The target is a YcfA family protein. Its site is a helical face with charged and hydrophobic side chains, bordered by residues from both ends of the chain.

Target sequence: MPAWKAIKWRELVIFLKEAGFEGPYSGGKHQYLVKGELKLTIPNPHEADISIGLLSKILKQAHISRDEWEKL

Starting nanobody: QVQLVESGGGLVQAGGSLRLSCAASGSISSISRMGWYRQAPGKQRDFLAVILRSGWTLYADSVKGRFTISRDNAKNTAYLQMNSLKVEDTAVYYCAARLIENRFKEYWGQGTQVTVSS

Here is the predicted structure of the unmutated complex.
Amino acid sequence: MPAWKAIKWRELVIFLKEAGFEGPYSGGKHQYLVKGELKLTIPNPHEADISIGLLSKILKQAHISRDEWEKL
Amino acid sequence: QVQLVESGGGLVQAGGSLRLSCAASGSISSISRMGWYRQAPGKQRDFLAVILRSGWTLYADSVKGRFTISRDNAKNTAYLQMNSLKVEDTAVYYCAARLIENRFKEYWGQGTQVTVSS
């Protein structure tokens, strides 16, 4: 079973791309991805992992359930 | 299981080019991503590039503009075109892949040596 844990920014972006999002695009102060009419804002790249709490928030905004995350 | 075999490494002069190949074989249902990493002696393994089934790519800043990753999905093979090579690019280069059914399981090749001389 895939682990529900903190991940690197790169892993988050790769996952979203694998889930069909377009981007990432730079808005200057942040980055975002799109899927259909859904626009998803994500943090800028950094060395620190994306926390479980932030990951959960982002996946909720992306309409991606924990089950979908663990399948992908 | 999945086996990855890198090839194309060798000795090259600074400013030169090399093309690495990574062929995946074994029980391959579908590869979600293929990537390249490198490790110089005494250093951590560094991410270089990744390519998804869609053809989307992501590069480390250190190689952006000089290295190009590509893949042939029919052959389950990834390539790394390395141009404008520098002495600091000297390292063992590793291929990595993940399958769609388990995106947290990463398969690694044995590595291929790239040595850039001045």
């Amino acid at each position: 079973m895939p682990a529900w844990k903190a991940i690197k920014w790169r892993e988050l972006v790769i996952f979203l791309k694998e889930a069909g999002f377009e981007g990432p695009y730079s808005g200057g102060k942040h980055q975002y991805l799109v899927k259909g009419e859904l626009k998803l804002t994500i943090p800028n790249p950094h060395e620190a992992d994306i926390s479980i709490g932030l990951l959960s928030k982002i996946l909720k905004q992306a309409h991606i359930s924990r089950d979908e995350w663990e399948k992908l | 299981q999945v086996q990855l075999v890198e090839s194309g490494g060798g000795l090259v002069q600074a400013g030169g080019s090399l093309r690495l190949s990574c062929a995946a074989s074994g029980s391959i249902s579908s590869i979600s991503r293929m990537g390249w990493y490198r490790q110089a002696p005494g250093k951590q393994r560094d991410f270089l590039a990744v390519i998804l089934r869609s053809g989307w790519t992501l590069y480390a800043d250190s190689v952006k503009g000089r290295f190009t990753i590509s893949r042939d999905n029919a052959k389950n093979t990834a390539y790394l075109q390395m141009n404008s090579l520098k002495v600091e690019d000297t390292a063992v280069y590793y291929c990595a892949a993940r399958l769609i059914e388990n995106r947290f399981k990463e398969y690694w090749g044995q590595g291929t040596q790239v040595t850039v001389s001045s």

All structures and outcomes here are computed rather than measured, so real binding may differ. Numbering is sequential along each chain, with no antibody scheme. Each mutant is made from the best nanobody so far, the incumbent, and compared with it.

## Mutant 1

What does Arg103 to Trp do in CDR3?

Result: Predicted binding is greatly reduced. Arginine lies against target Phe15 and Leu72 and hydrogen-bonds to the backbone of Trp69 and Leu72. Losing those bonds may matter, but the mutant cannot be placed reliably.

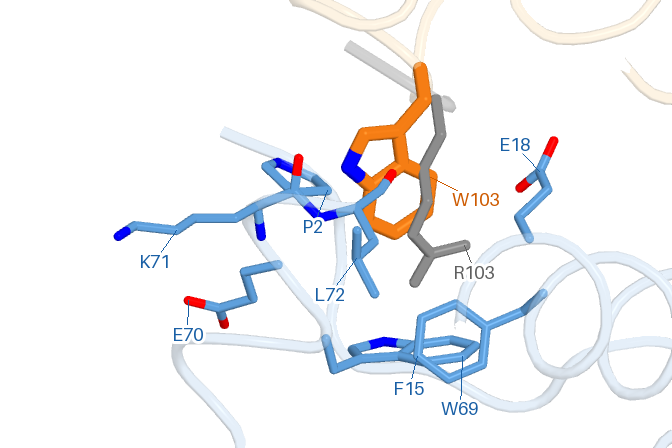
Arg103 to Trp overlaid on the incumbent's pose, old side chain gray and new orange, with target residues including Phe15 and Leu72 blue. Throughout, dashed lines are the polar contacts of just the one model drawn; the text goes by what most predictions agree on, which may be fewer bonds.

## Mutant 2

What if Arg103 to Trp comes with Ser32 to Gly in CDR1 and Ile100 to Arg in CDR3?

Result: Predicted affinity is lower. Binder Ser32 only grazes target Glu18, as Ile100 does target Lys71 and Leu72. The new contacts are uncertain.

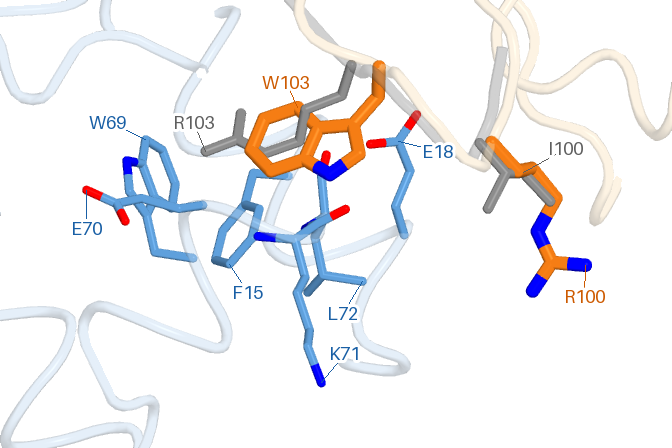
Arg103 to Trp and Ile100 to Arg, overlaid near target Lys71 and Leu72.

## Mutant 3

How do Leu52 to Asp, Arg103 to Phe and Phe104 to Ile fare?

Result: Predicted binding is sharply reduced. Leu52 in CDR2 rests against target Lys17 and Glu18, and Phe104 against target Pro2 and Trp69. Aspartate might repel Glu18, but no dependable pose emerges and the effects cannot be separated.

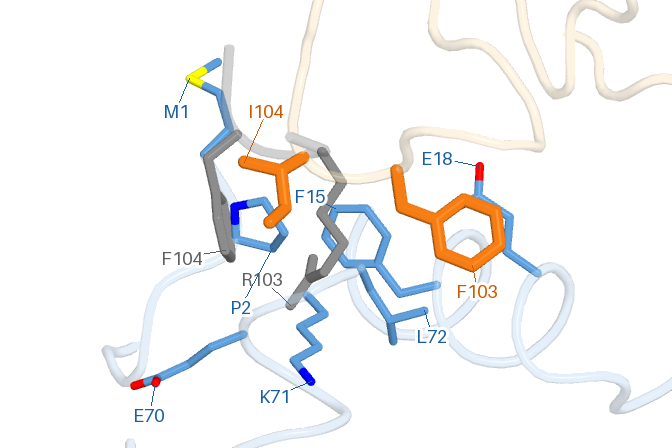
Arg103 to Phe and Phe104 to Ile near target Pro2, Phe15 and Leu72.

## Mutant 4

What follows from Arg103 to Tyr alone?

Result: Predicted affinity is much lower. The pose is unresolved, but a phenol probably cannot reproduce arginine's hydrogen bonds to the target backbone.

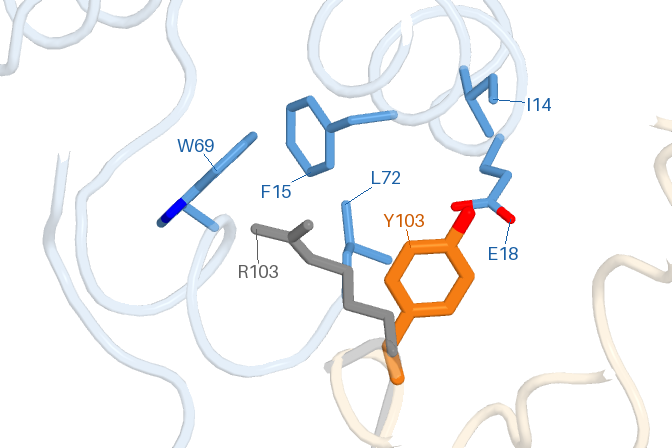
Arg103 to Tyr, overlaid near target Phe15, Trp69 and Leu72.

## Mutant 5

What does Phe104 to Lys do?

Result: Predicted binding is essentially unchanged, and the incumbent stays. Lysine trades the ring's contacts with target Pro2 and Trp69 for Met1, suggesting that this design does not depend on the ring.

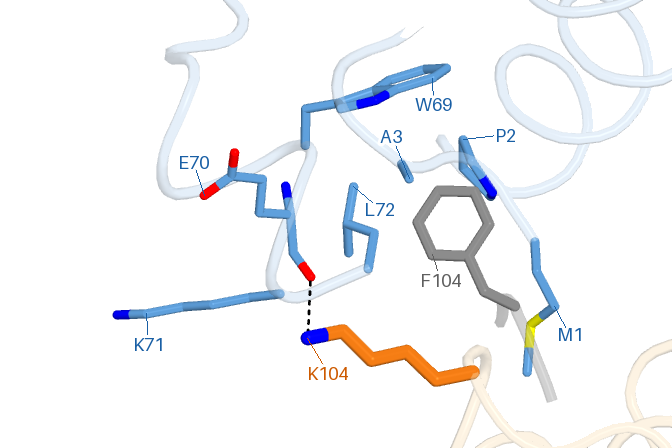
Phe104 to Lys near target Met1, Pro2 and Trp69.

## Mutant 6

How about Ser32 to Asn, Arg33 to Gln and Leu52 to Asn?

Result: The set is predicted to be strongly deleterious. Arg33 in CDR1 touches target Ile14 and forms salt bridges with Glu11 and Glu18. The amides give up that charge and leucine's hydrophobic surface, which may explain why no clear pose forms.

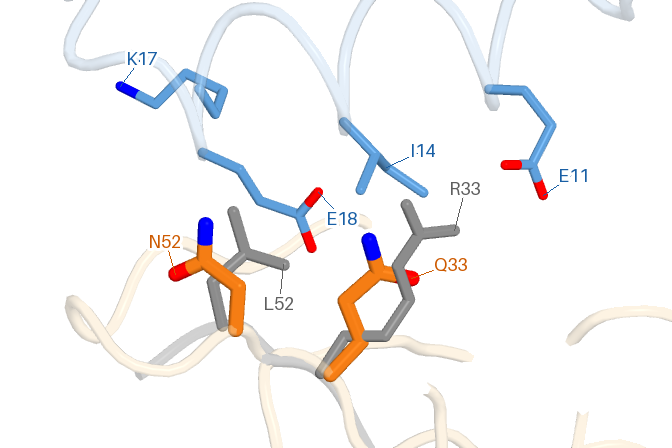
Arg33 to Gln and Leu52 to Asn, overlaid near target Glu11, Lys17 and Glu18.

## Mutant 7

What happens with Val50 to Trp and Arg103 to Trp?

Result: Predicted affinity is far lower. Val50 in CDR2 meets target Ile14, where an indole may not fit. However, the placement is uncertain, and Trp103 alone already brings a large predicted loss.

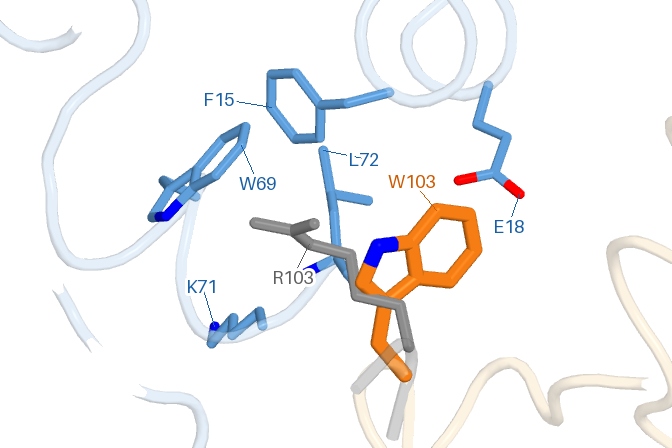
Arg103 to Trp, overlaid near target Phe15 and Trp69.

## Mutant 8

What of Ile100 to Arg with Arg103 to Trp?

Result: Predicted binding is heavily reduced. No reliable pose shows the new arginine taking over the old one's contacts. Mutant 2 differs only by Gly32 and loses less, hinting that glycine helps.

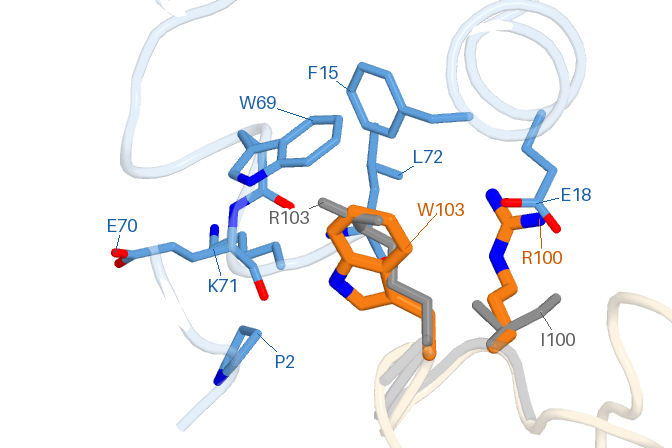
Ile100 to Arg and Arg103 to Trp, overlaid near target Phe15, Lys71 and Leu72.

## Mutant 9

How do Ile28 to Val, Arg33 to Asn and Arg103 to Trp fare?

Result: Predicted binding is improved, and all three carry forward. Asn33 replaces the salt bridges with a hydrogen bond to target Glu18. Trp103 lies against target Ile14, Phe15 and Glu18, also hydrogen-bonding to Glu18, while binder Phe104 gains target Leu72. Position 28 in CDR1 makes no lasting contact before or after.

Shortening residue 33 plausibly frees room for the indole around Ile14 and Glu18, though no single substitution can be credited.

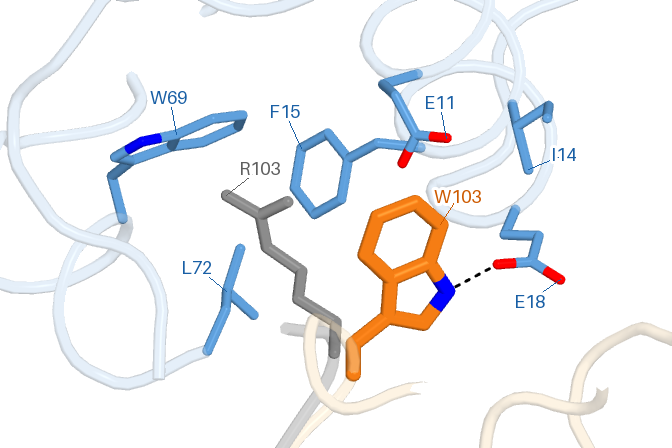
Arg103 to Trp near target Ile14, Phe15 and Glu18.

## Mutant 10

What follows from Ser32 to Gly with Leu52 to Ile?

Result: Predicted affinity is higher, making this the incumbent. Glycine loses the hydrogen bond that Ser32 makes to target Glu18 in mutant 9, but binder Asn33 adds one through its backbone. Ile52 keeps leucine's contacts, and binder Asn33 and Trp56 both gain target Ile14. Glycine's flexibility may let CDR1 settle closer, although either substitution could be responsible.

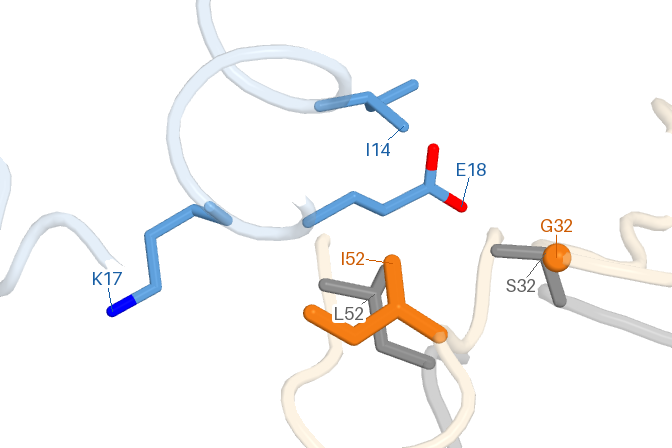
Ser32 to Gly and Leu52 to Ile near target Ile14, Lys17 and Glu18.

## Mutant 11

What does Val50 to Ser do?

Result: It is predicted to be highly deleterious. The mutant has no trustworthy pose, but small, polar serine probably cannot cover target Ile14 as valine does.

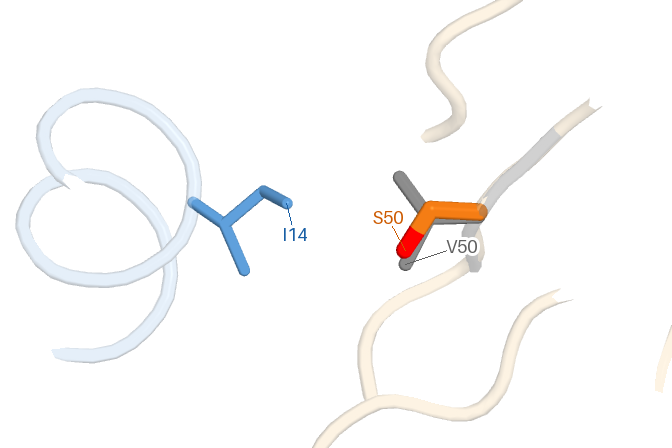
Val50 to Ser, overlaid beside target Ile14.

## Mutant 12

How about Asn33 to Asp?

Result: Predicted binding is greatly reduced. Aspartate still touches target Ile14 but loses the hydrogen bonds to Glu18. Binder Trp103 also loses its bond to Glu18, and binder Trp56 its contact with Ile14. Since the shape hardly changes, charge repulsion is the likely cause.

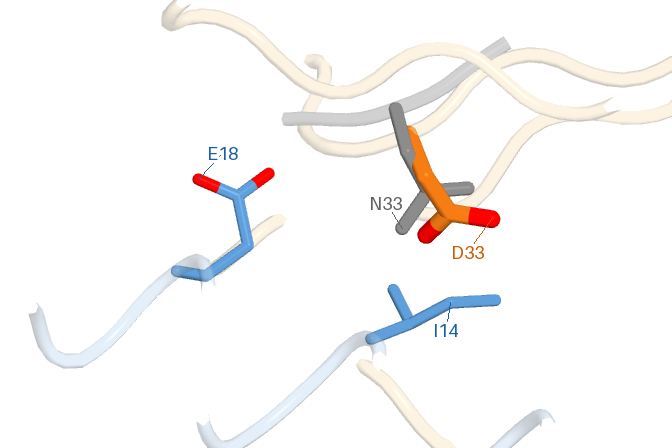
Asn33 to Asp beside target Ile14 and Glu18.

## Mutant 13

What happens with Asn102 to Arg in CDR3?

Result: It is predicted to be beneficial and joins the incumbent. Either side chain merely brushes target Leu72, so direct contacts do not explain the gain. Binder Phe104 now reaches target Ile7, perhaps through a shift in the loop.

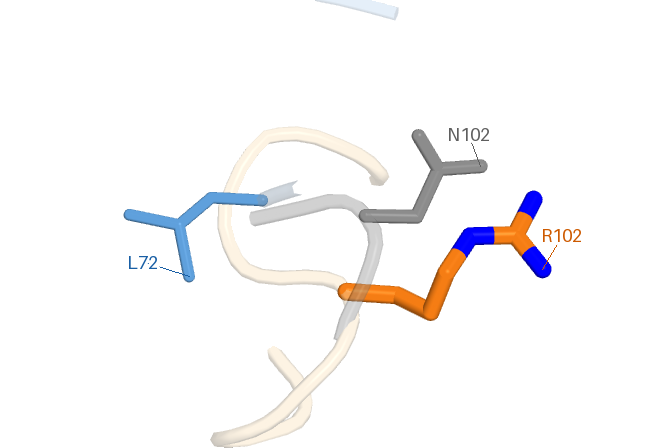
Asn102 to Arg near target Leu72.

## Mutant 14

What of Arg98 to Tyr with Arg102 to Thr?

Result: Predicted affinity is much lower. Arg98 in CDR3 forms a salt bridge with target Glu11, which neutral tyrosine cannot do. Losing Arg102 may also contribute, and the new pose is unclear.

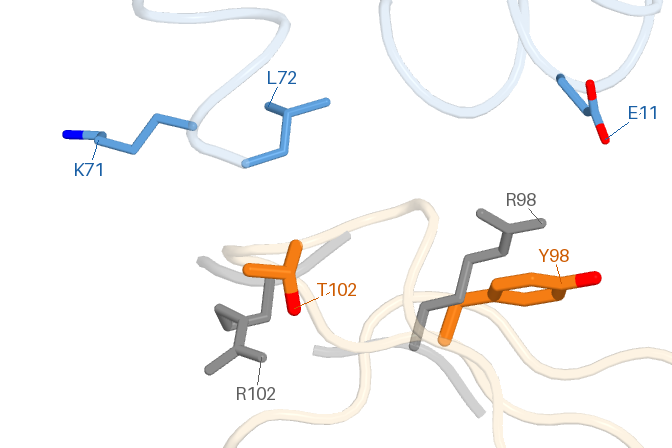
Arg98 to Tyr and Arg102 to Thr near target Glu11 and Leu72.

## Mutant 15

How do Gly32 to Ser, Arg98 to Ile and Trp103 to Arg fare?

Result: Predicted binding is severely reduced. The set removes the salt bridge to target Glu11 and an indole that by now contacts target Glu11, Ile14, Phe15, Glu18 and Leu72. Either loss could matter, and no convincing pose remains.

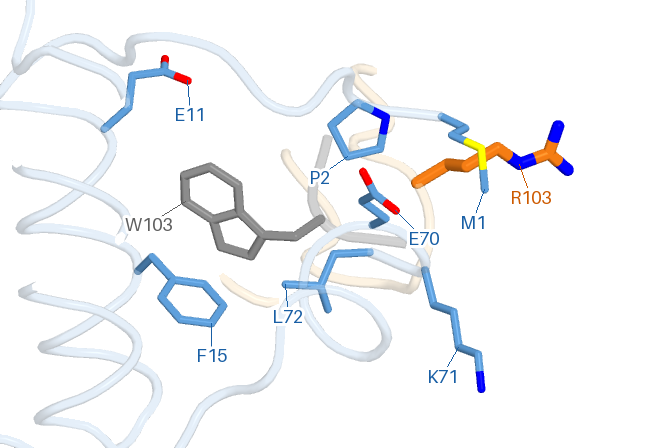
Trp103 to Arg, overlaid near target Glu11, Phe15 and Leu72.

## Mutant 16

What follows from Asn33 to Trp, Leu58 to Ile and Arg102 to Tyr?

Result: Predicted affinity is far lower. Tryptophan may crowd asparagine's place at target Ile14 and Glu18. However, Leu58 in CDR2, which lies along target Arg10, changes too, as does Arg102, and the new contacts are unresolved.

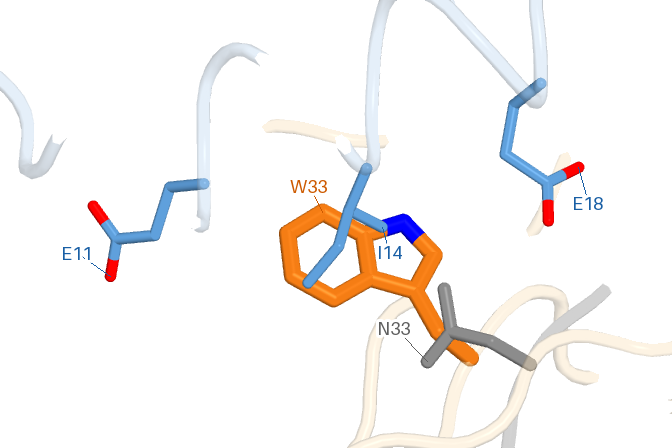
Asn33 to Trp near target Glu11, Ile14 and Glu18.

## Mutant 17

What happens with Leu58 to Met, Ile100 to Val and Phe104 to Tyr?

Result: The combination is predicted to be strongly deleterious. Met58 keeps target Arg10 and adds Trp9 and Val13, while Val100 still skims target Leu72. Tyr104 keeps target Pro2 but loses Ile7, Trp69 and Leu72. Its hydroxyl may suit that hydrophobic patch poorly, but this is tentative, given the accompanying substitutions and the earlier tolerance of lysine.

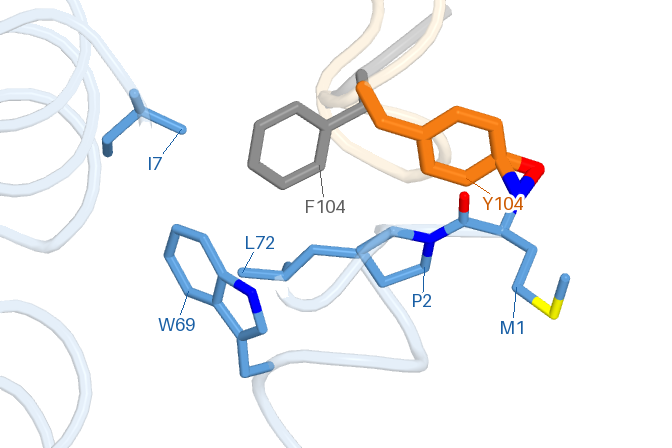
Phe104 to Tyr near target Pro2, Ile7, Trp69 and Leu72.

## What the target wants

The best design is mutant 13, with predicted binding greatly improved over the start. It carries Ile28 to Val, Ser32 to Gly, Arg33 to Asn, Leu52 to Ile, Asn102 to Arg and Arg103 to Trp, and its interface is modelled with confidence.

Final sequence: QVQLVESGGGLVQAGGSLRLSCAASGSVSSIGNMGWYRQAPGKQRDFLAVIIRSGWTLYADSVKGRFTISRDNAKNTAYLQMNSLKVEDTAVYYCAARLIERWFKEYWGQGTQVTVSS

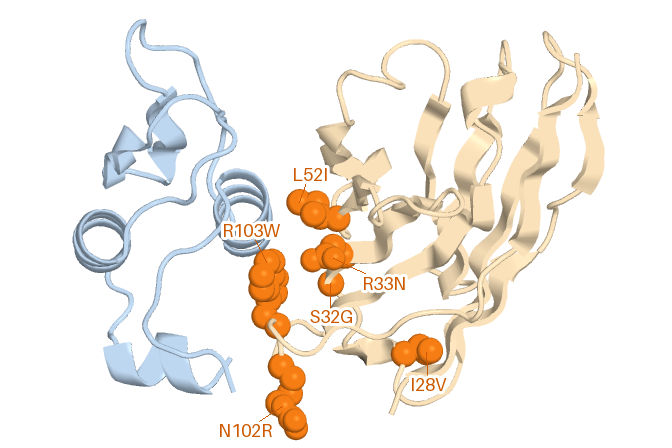
The final complex, target pale blue and binder pale orange, with side chains that differ from the start as orange spheres.

The predictions favor hydrophobic cover along the target helix, with binder Phe47 and Leu58 on target Arg10, Val50 on Ile14, Ile52 on Lys17 and Glu18, and Trp56 across Val13, Ile14 and Lys17. They also favor partners for the target's glutamates: a positive Arg98 for Glu11, and hydrogen bonds from Asn33 and Trp103 for Glu18. Binder Phe104 covers the patch formed by the target's chain ends, while Gly32 and Arg102 may help indirectly.

Context matters most at binder position 103, where tryptophan is favored only alongside Asn33 and Val28. The predictions argue most directly against an acid at 33, a small polar residue at 50, and an aromatic at 103 while Arg33 remains. Less directly, they discourage removing Arg98, adding bulk at 33 or placing tyrosine at 104.